Nanobody variants against cytochrome c oxidase assembly factor 4 homolog

The target is mitochondrial cytochrome c oxidase assembly factor 4 homolog.

Target sequence: MSTPSPHDRSQRPGADQEEDPVDQMISRTGCGELHYAVQDCMAEHQDWRRCQGQVQTFKDCMATFQKARKEQLMKQANAPPTQSA

Starting nanobody, numbered sequentially along the chain: EVQLVESGGGVVQPGRSLRLSCAASGFEIILLDMHWVRQAPGKGLEWIGNIDFFGTPTYNPSLKSLVTISRDDSTNTLYLQMNSLRAEDTAIYYCARSLFSFGGDIDYLHSWGKGTLVTVSS

A model of the two together, with the target as the first chain:
């Protein structure tokens, strides 16, 4: 088990905050605003059950992303897989 | 700051049960997939199972009868219940998170805890 070296592209010397790398990845899925809405609601209410609508909408978006990603991988598995020895 | 901290490991006699915890901070575990992985001494990583963001667990078929994965959304904590422990269950146990799960492929796991050691010994 090893951790990769930090790239620190977005965390220059003197940076006071470190953004969650998974939050950055979520923003690339197209579900970033929905994720932010969940976080904002949770900060206000501190109870995800009061945020069920935002949570469900985010989960639906992420489920769509996961489905599309799985379909993309299945298409790659159908491509000619043979590599010359 | 995002952290995953495993706990509950230790020395345990064969045949006993043990529940491991993974306390997550800096993110909500209900929003992504959570996994357990272990590494026995001198061996590679072995995926134990996951629980998806809908709360549905999936397990490594060779471990399914021995383990249960659950989570407590209100405390942001992931659990691994292990039953009928044997010496081969001696390992460092890690929790991890992912946005995407594809079978038991650990290459999609993004963040890992530091692990908790379980030693099964008489």
């Amino acid at each position: 088990m090893s951790t990769p070296s930090p790239h620190d592209r977005s965390q220059r010397p003197g940076a006071d905050q470190e953004e969650d790398p998974v939050d950055q990845m979520i923003s690339r899925t197209g579900c970033g605003e929905l994720h932010y809405a969940v976080q904002d609601c949770m900060a206000e209410h501190q109870d995800w059950r009061r945020c069920q609508g935002q949570v469900q909408t985010f989960k639906d978006c992420m489920a769509t992303f996961q489905k599309a990603r799985k379909e993309q991988l299945m298409k790659q598995a159908n491509a000619p897989p043979t590599q010359s020895a | 700051e995002v952290q995953l901290v495993e706990s509950g490991g230790g020395v345990v006699q064969p045949g006993r049960s043990l529940r491991l915890s993974c306390a997550a901070s800096g993110f909500e575990i209900i929003l992504l997939d959570m996994h357990w992985v272990r590494q026995a001494p001198g061996k590679g990583l072995e995926w134990i199972g996951n629980i998806d963001f809908f709360g549905t667990p999936t397990y490594n078929p060779s471990l399914k009868s021995l383990v249960t994965i659950s989570r407590d959304d209100s405390t942001n904590t992931l659990y691994l219940q292990m039953n009928s422990l044997r010496a081969e269950d001696t390992a460092i146990y890690y929790c991890a998170r992912s946005l995407f799960s594809f079978g038991g492929d650990i290459d999609y796991l993004h963040s890992w805890g530091k692990g908790t050691l379980v030693t099964v010994s008489s």

Every structure and binding effect here is computed, and nothing is measured.

Mutant 1. Problem: Leu31, in the binder's CDR1 loop, rests against the target's helical residues Val38 and Phe58. What happens to affinity with Leu31Phe? Solution: Predicted affinity falls, so the starting design remains the baseline. The mutant has no reliable bound structure, but a rigid ring may be too bulky for the space leucine fills.

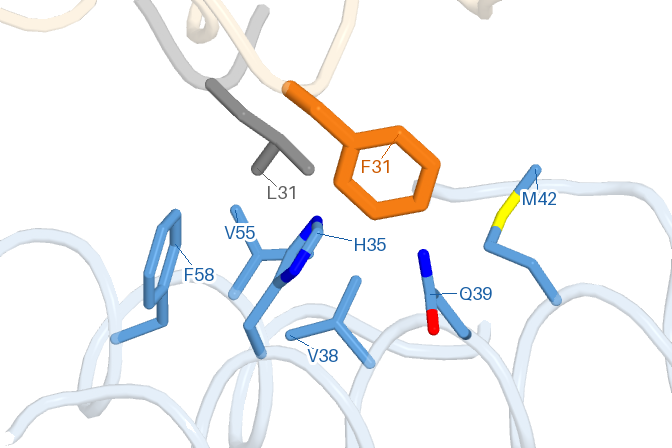
Leu31Phe near target Val38, Val55 and Phe58, with the old side chain gray, the new one orange and target residues blue. The close-ups each come from a single predicted structure, whose polar contacts are dashed; some don't hold up in repeat predictions, and the text doesn't count them.

Mutant 2. Problem: Asp33, also in CDR1, just grazes target Gln66. Does Asp33Tyr affect binding? Solution: It seems to: predicted binding weakens, and the change is dropped. The tyrosine cannot be placed with confidence, though a short polar side chain plausibly suits the neighboring glutamine better.

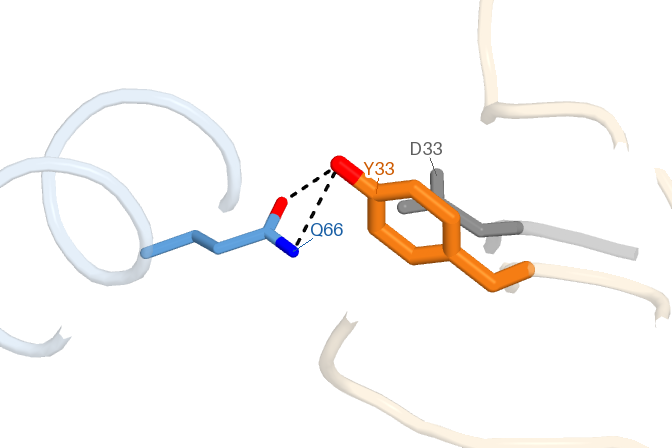
Asp33Tyr beside target Gln66.

Mutant 3. Problem: In CDR3, Arg97 forms a salt bridge with target Asp20 and touches Val22, while binder Phe100 and Phe102 lie along the target helix from Gln66 to Met74. Is Arg97Ser + Phe100Ile + Phe102Met enhancing, neutral or detrimental? Solution: Strongly detrimental in the prediction, so the baseline stays. No dependable pose emerges. Giving up a charge pair and two broad rings probably removes too much interface.

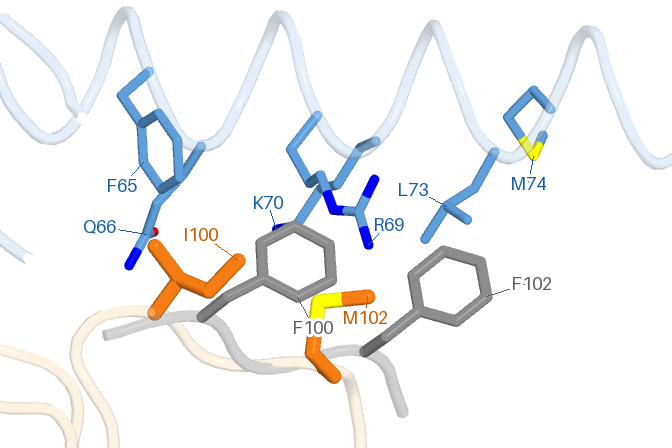
Phe100Ile and Phe102Met, laid onto the earlier design's pose, near target Gln66, Arg69, Lys70 and Leu73.

Mutant 4. Problem: Binder Asp33 brushes target Gln66, and Ser101 in CDR3 hardly reaches target Lys70. Is binding tighter, looser or the same with Asp33Thr + Ser101Thr? Solution: Looser, as modelled, and neither change is kept. The new pose is uncertain, and such faint original contacts do not explain the loss.

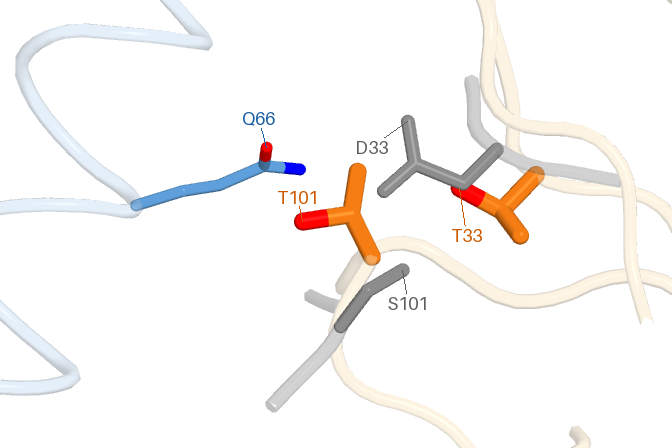
Asp33Thr and Ser101Thr with target Gln66.

Mutant 5. Problem: Phe54 in CDR2 leans on target Lys59 and Ala63. In CDR3, His110 meets target Val22 and Met25, and Ser111 skims the same valine. Would Phe54Tyr + His110Tyr + Ser111Phe hold the target more firmly? Solution: No, the predicted grip is weaker, and the baseline stands. The larger side chains may crowd these patches, but there is no trustworthy structure to check.

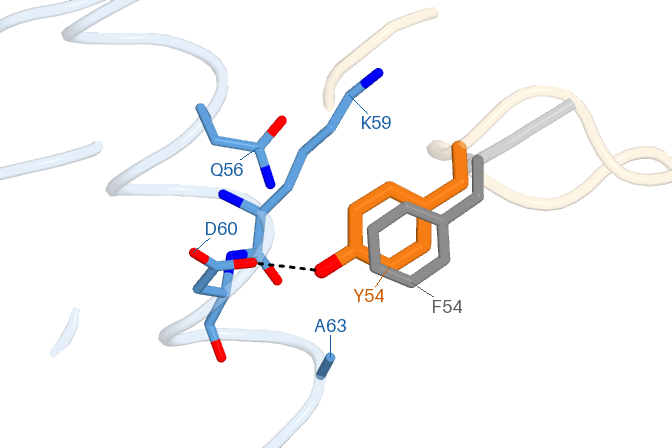
Phe54Tyr near target Gln56, Lys59, Asp60 and Ala63.

Mutant 6. Problem: In CDR1, Phe27 lightly touches target Asp20 and Glu28 lies against target Met42. Tyr108 in CDR3 grazes target Arg69 and Leu73. Does Phe27Asn + Glu28Ile + Tyr108Leu compromise recognition? Solution: Yes, predicted recognition suffers badly, and the mutant is discarded. Its contacts are unresolved. The two lost rings scarcely touch the target, so they may instead help shape the binder's loops.

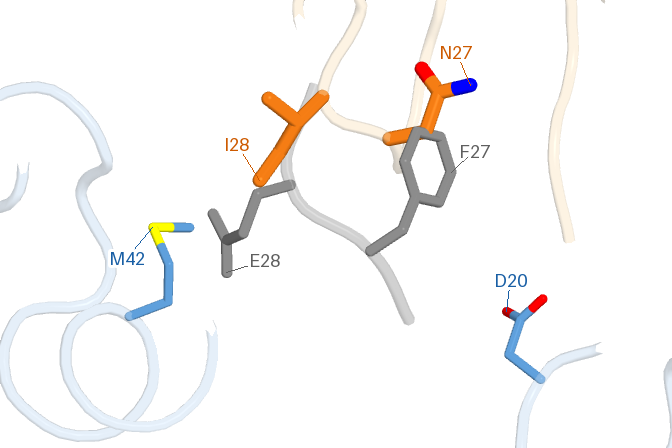
Phe27Asn and Glu28Ile near target Asp20 and Met42.

Mutant 7. Problem: Gly26 in CDR1 makes no lasting target contact, binder Leu31 sits on target Val38 and Phe58, and binder Phe54 on target Lys59 and Ala63. What happens to affinity with Gly26Ser + Leu31Asp + Phe54Val? Solution: Computed affinity falls sharply, leaving the baseline in place. No convincing complex forms. A charge facing a hydrophobic patch is a likely cost, though the other changes may contribute.

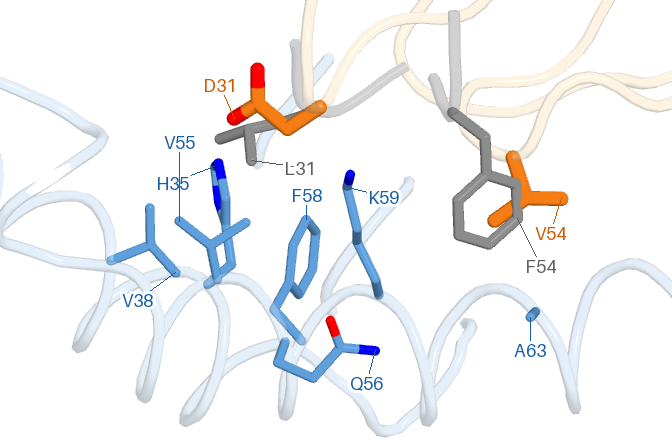
Leu31Asp and Phe54Val near target Val38, Phe58, Lys59 and Ala63.

Mutant 8. Problem: Binder Leu31 contacts target Val38 and Phe58, binder Arg97 pairs with target Asp20, and binder Phe100 covers target Gln66, Arg69, Lys70 and Leu73. Does Leu31Phe + Arg97Tyr + Phe100Trp affect binding? Solution: It seems to: predicted binding weakens greatly, and nothing is carried forward. The bound arrangement is unclear. Leu31Phe is unfavorable alone, and the lost salt bridge or bulkier tryptophan may add to the damage.

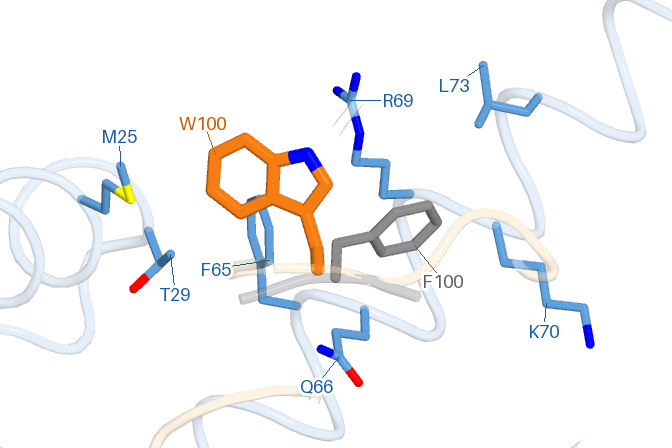
Phe100Trp near target Phe65, Gln66, Arg69, Lys70 and Leu73.

Mutant 9. Problem: Glu28 in CDR1 holds a charged side chain against target Met42. Is Glu28Tyr enhancing, neutral or detrimental? Solution: Enhancing, by prediction, and this becomes the baseline. Tyr28 keeps the methionine contact, and binder Leu31 now also reaches target Val55. An aromatic face probably suits methionine's nonpolar, sulfur-bearing side chain better than a carboxylate does.

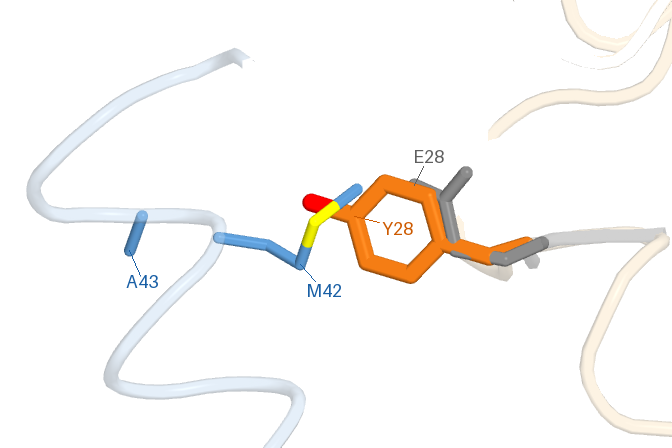
Glu28Tyr beside target Met42 and Ala43.

Mutant 10. Problem: In this baseline, binder Asp33 hydrogen-bonds to target Gln66, and binder Tyr108 rests on target Leu73. Phe53 in CDR2 spans target Lys59, Met62, Ala63 and Gln66. What is the verdict on Asp33Ser + Phe53Leu + Tyr108Ala: tighter, looser or the same? Solution: Looser in the model, so the baseline holds. Ser33 and Ala108 make no steady contact, while Leu53 retains a backbone hydrogen bond to target Lys59 and touches only that residue and Met62. The binder shifts, and its Leu99 loses a backbone hydrogen bond to target Gln66. Releasing that glutamine may explain the decline.

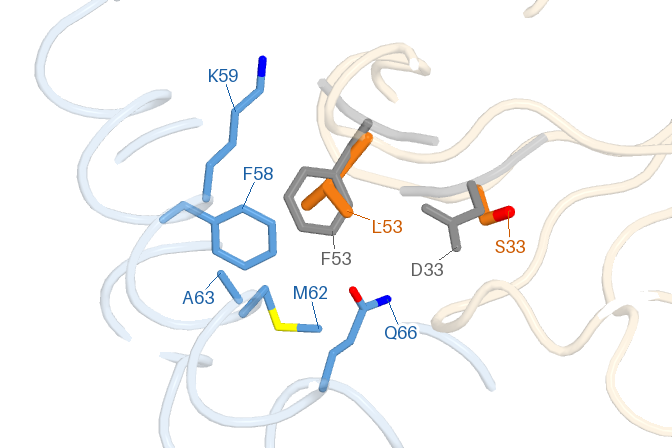
Phe53Leu and Asp33Ser near target Lys59, Met62, Ala63 and Gln66.

Mutant 11. Problem: Binder Tyr28 lies on target Met42, and binder Asp33 bonds to target Gln66. Would Tyr28Phe + Asp33Ser give a firmer hold? Solution: No, the expected hold is far weaker, and both changes are dropped. Phe28 still meets the methionine, but Ser33 loses the hydrogen bond and binder Phe53 slips off target Ala63 and Gln66. Asp33Ser, shared with the previous mutant, is a suspect, although the missing tyrosine hydroxyl could matter too.

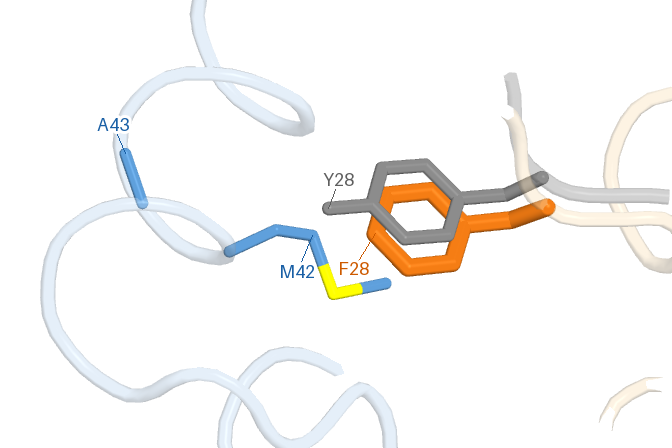
Tyr28Phe beside target Met42 and Ala43.

Mutant 12. Problem: Ile30 in CDR1 touches target Trp48 and Val55, and binder Phe53 covers target Lys59, Met62, Ala63 and Gln66. Does Ile30Ala + Phe53Leu compromise recognition? Solution: No, predicted recognition improves, and both changes join the baseline. Ala30 keeps only target Trp48, and Leu53 only target Lys59, backbone hydrogen bond included. Binder Leu31 trades target Val55 for Trp48, and binder Leu32 takes over target Val22 from binder Leu99. Smaller side chains may let CDR1 settle more comfortably, but neither change can be credited alone.

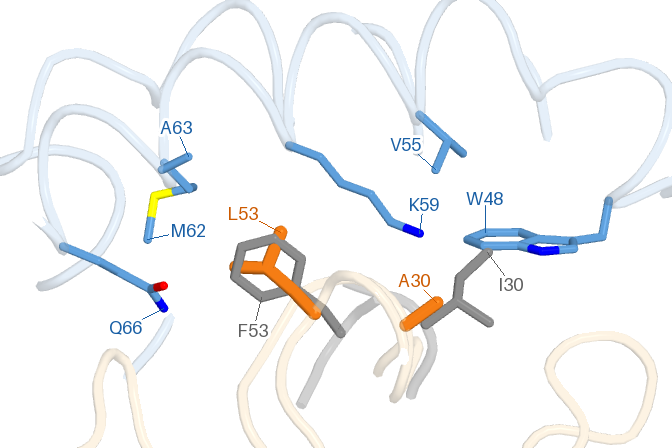
Ile30Ala and Phe53Leu near target Trp48, Val55, Lys59 and Met62.

Mutant 13. Problem: In CDR3, Ser98 has no regular target partner, Phe102 sits on target Leu73 and Met74, and His110 on target Val22 and Met25. What happens to affinity with Ser98Ala + Phe102Asp + His110Asp? Solution: Modelled affinity falls, and the baseline is unchanged. Asp102 gains a salt bridge to target Arg69 but gives up the ring's packing, while Asp110 lands near the like-charged target Asp20. Ala98 stays out of contact, and binder Asp33 and Leu99 lose their hydrogen bonds to target Gln66. The new charge pair apparently cannot cover these costs.

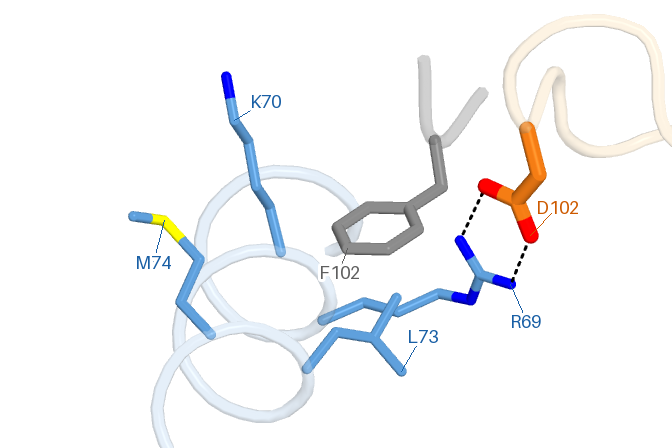
Phe102Asp near target Arg69, Lys70, Leu73 and Met74.

Mutant 14. Problem: Binder Leu31 now nestles among target Val38, Trp48 and Phe58, and binder Tyr108 touches target Leu73. Does Leu31Glu + Tyr108Phe affect binding? Solution: It seems to: computed binding is much weaker, so the mutant is set aside. It has no reliable pose. Burying a carboxylate among nonpolar residues looks costlier than removing a hydroxyl, though the two effects are not separated.

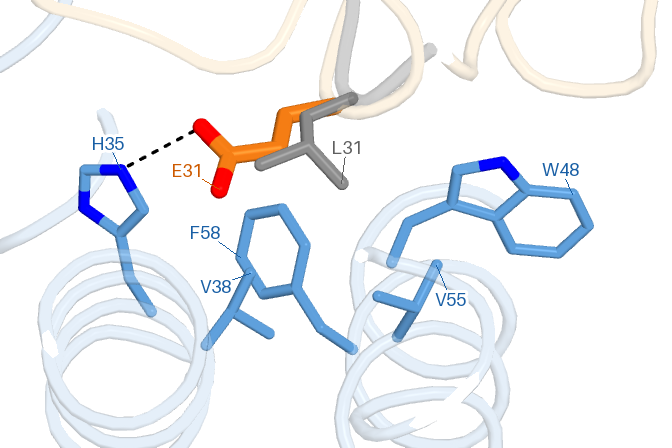
Leu31Glu near target Val38, Trp48, Val55 and Phe58.

Mutant 15. Problem: Binder Arg97 pairs with target Asp20 and touches Val22. Leu99, also in CDR3, contacts target Met25, Ile26, Met62 and Phe65, and binder Tyr108 meets target Leu73. Is Arg97Trp + Leu99Ile + Tyr108Arg enhancing, neutral or detrimental? Solution: Enhancing, as computed, and all three enter the baseline. Trp97 exchanges the salt bridge for packing against target Pro21, Val22 and Met25, a patch where binder Val2 and Phe27 also gain contact. Ile99 swaps target Met62 for Thr29 and keeps its backbone hydrogen bond to Gln66. Broader hydrophobic cover plausibly outweighs both the lost charge pair and Arg108's approach to the positive target Arg69.

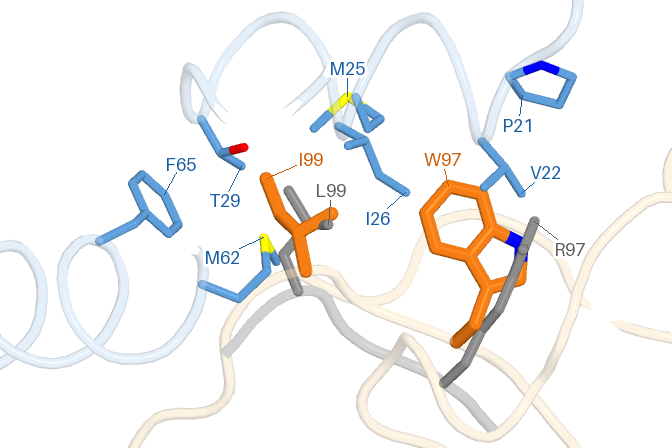
Arg97Trp and Leu99Ile near target Pro21, Val22, Met25, Ile26, Thr29 and Phe65.

Mutant 16. Problem: Binder Phe100 lies across target Gln66, Arg69, Lys70 and Leu73. Does Phe100Pro make binding tighter, looser or the same? Solution: Far looser, by prediction, and phenylalanine stays. Proline reaches only target Met62 and Gln66. Binder Ile99 loses its backbone hydrogen bond to that glutamine, and binder Phe102 leaves target Met74. Proline probably both removes a broad packing surface and constrains the loop into a poorer shape.

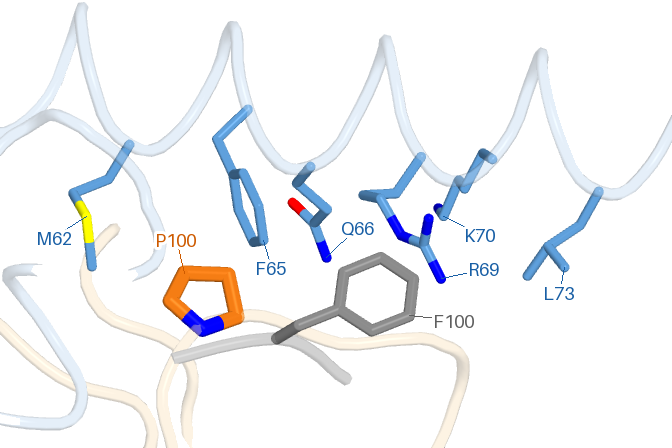
Phe100Pro near target Met62, Gln66, Arg69, Lys70 and Leu73.

Mutant 17. Problem: In CDR1, Phe27 touches target Val22, Leu31 meets target Val38, Trp48, Val55 and Phe58, and Leu32 rests on target Val22 and Ile26. Would the binder hold on more firmly with Phe27Trp + Leu31Tyr + Leu32Asp? Solution: No, much less firmly in the prediction, and the baseline is retained. The new contacts cannot be established, but larger rings and an added charge probably fit these hydrophobic surfaces poorly.

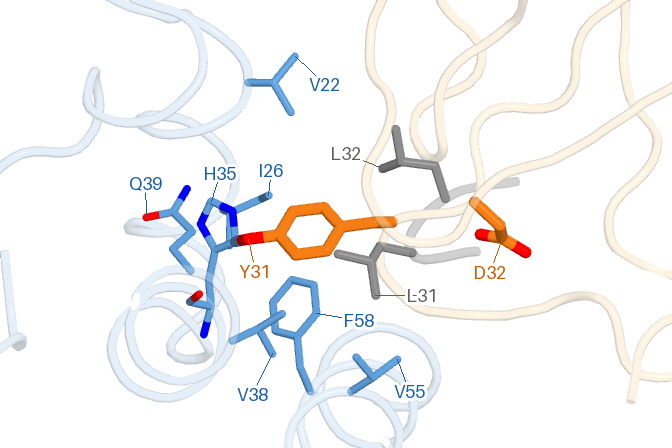
Leu31Tyr and Leu32Asp near target Val22, Ile26, Val38 and Phe58.

The best design overall is mutant 15, which carries Glu28Tyr + Ile30Ala + Phe53Leu + Arg97Trp + Leu99Ile + Tyr108Arg. Its predicted binding is far better than the starting design's, and its interface is modelled with moderate confidence.

Final sequence: EVQLVESGGGVVQPGRSLRLSCAASGFYIALLDMHWVRQAPGKGLEWIGNIDLFGTPTYNPSLKSLVTISRDDSTNTLYLQMNSLRAEDTAIYYCAWSIFSFGGDIDRLHSWGKGTLVTVSS

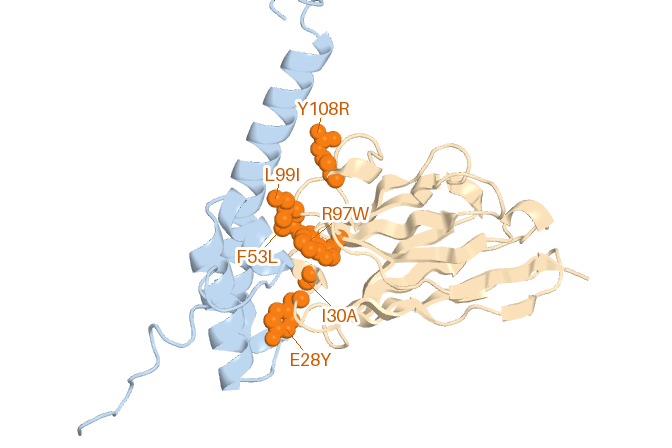
The whole final complex, with the target pale blue, the binder pale orange and side chains that differ from the start as orange spheres.

The predictions favor a binder that covers this target's helices with well-fitted nonpolar side chains. In CDR1, that means leucine at 31 against target Val38, Trp48, Val55 and Phe58, and tyrosine at 28 against target Met42, the only gain traced to a single change. Alanine at 30 and leucine at 53 are favored as a pair, with binder Phe54 remaining on target Lys59 and Ala63.

In CDR3, the favored arrangement sets Trp97 and Ile99 on the target's Pro21 to Thr29 stretch, and the rings of Phe100 and Phe102 along its Gln66 to Met74 stretch. Binder Arg108 arrives with Trp97 and Ile99, so its own value is unknown. Target Gln66 looks like the main polar anchor, since mutants that lose its hydrogen bonds to binder Asp33 or the backbone at 99 fare worse.

The predictions argue against aromatic or acidic residues at binder position 31, proline at 100 and replacing Asp33. More tentatively, because the evidence comes from combined changes, they disfavor acids at binder positions 32, 102 and 110, which face hydrophobic target surface.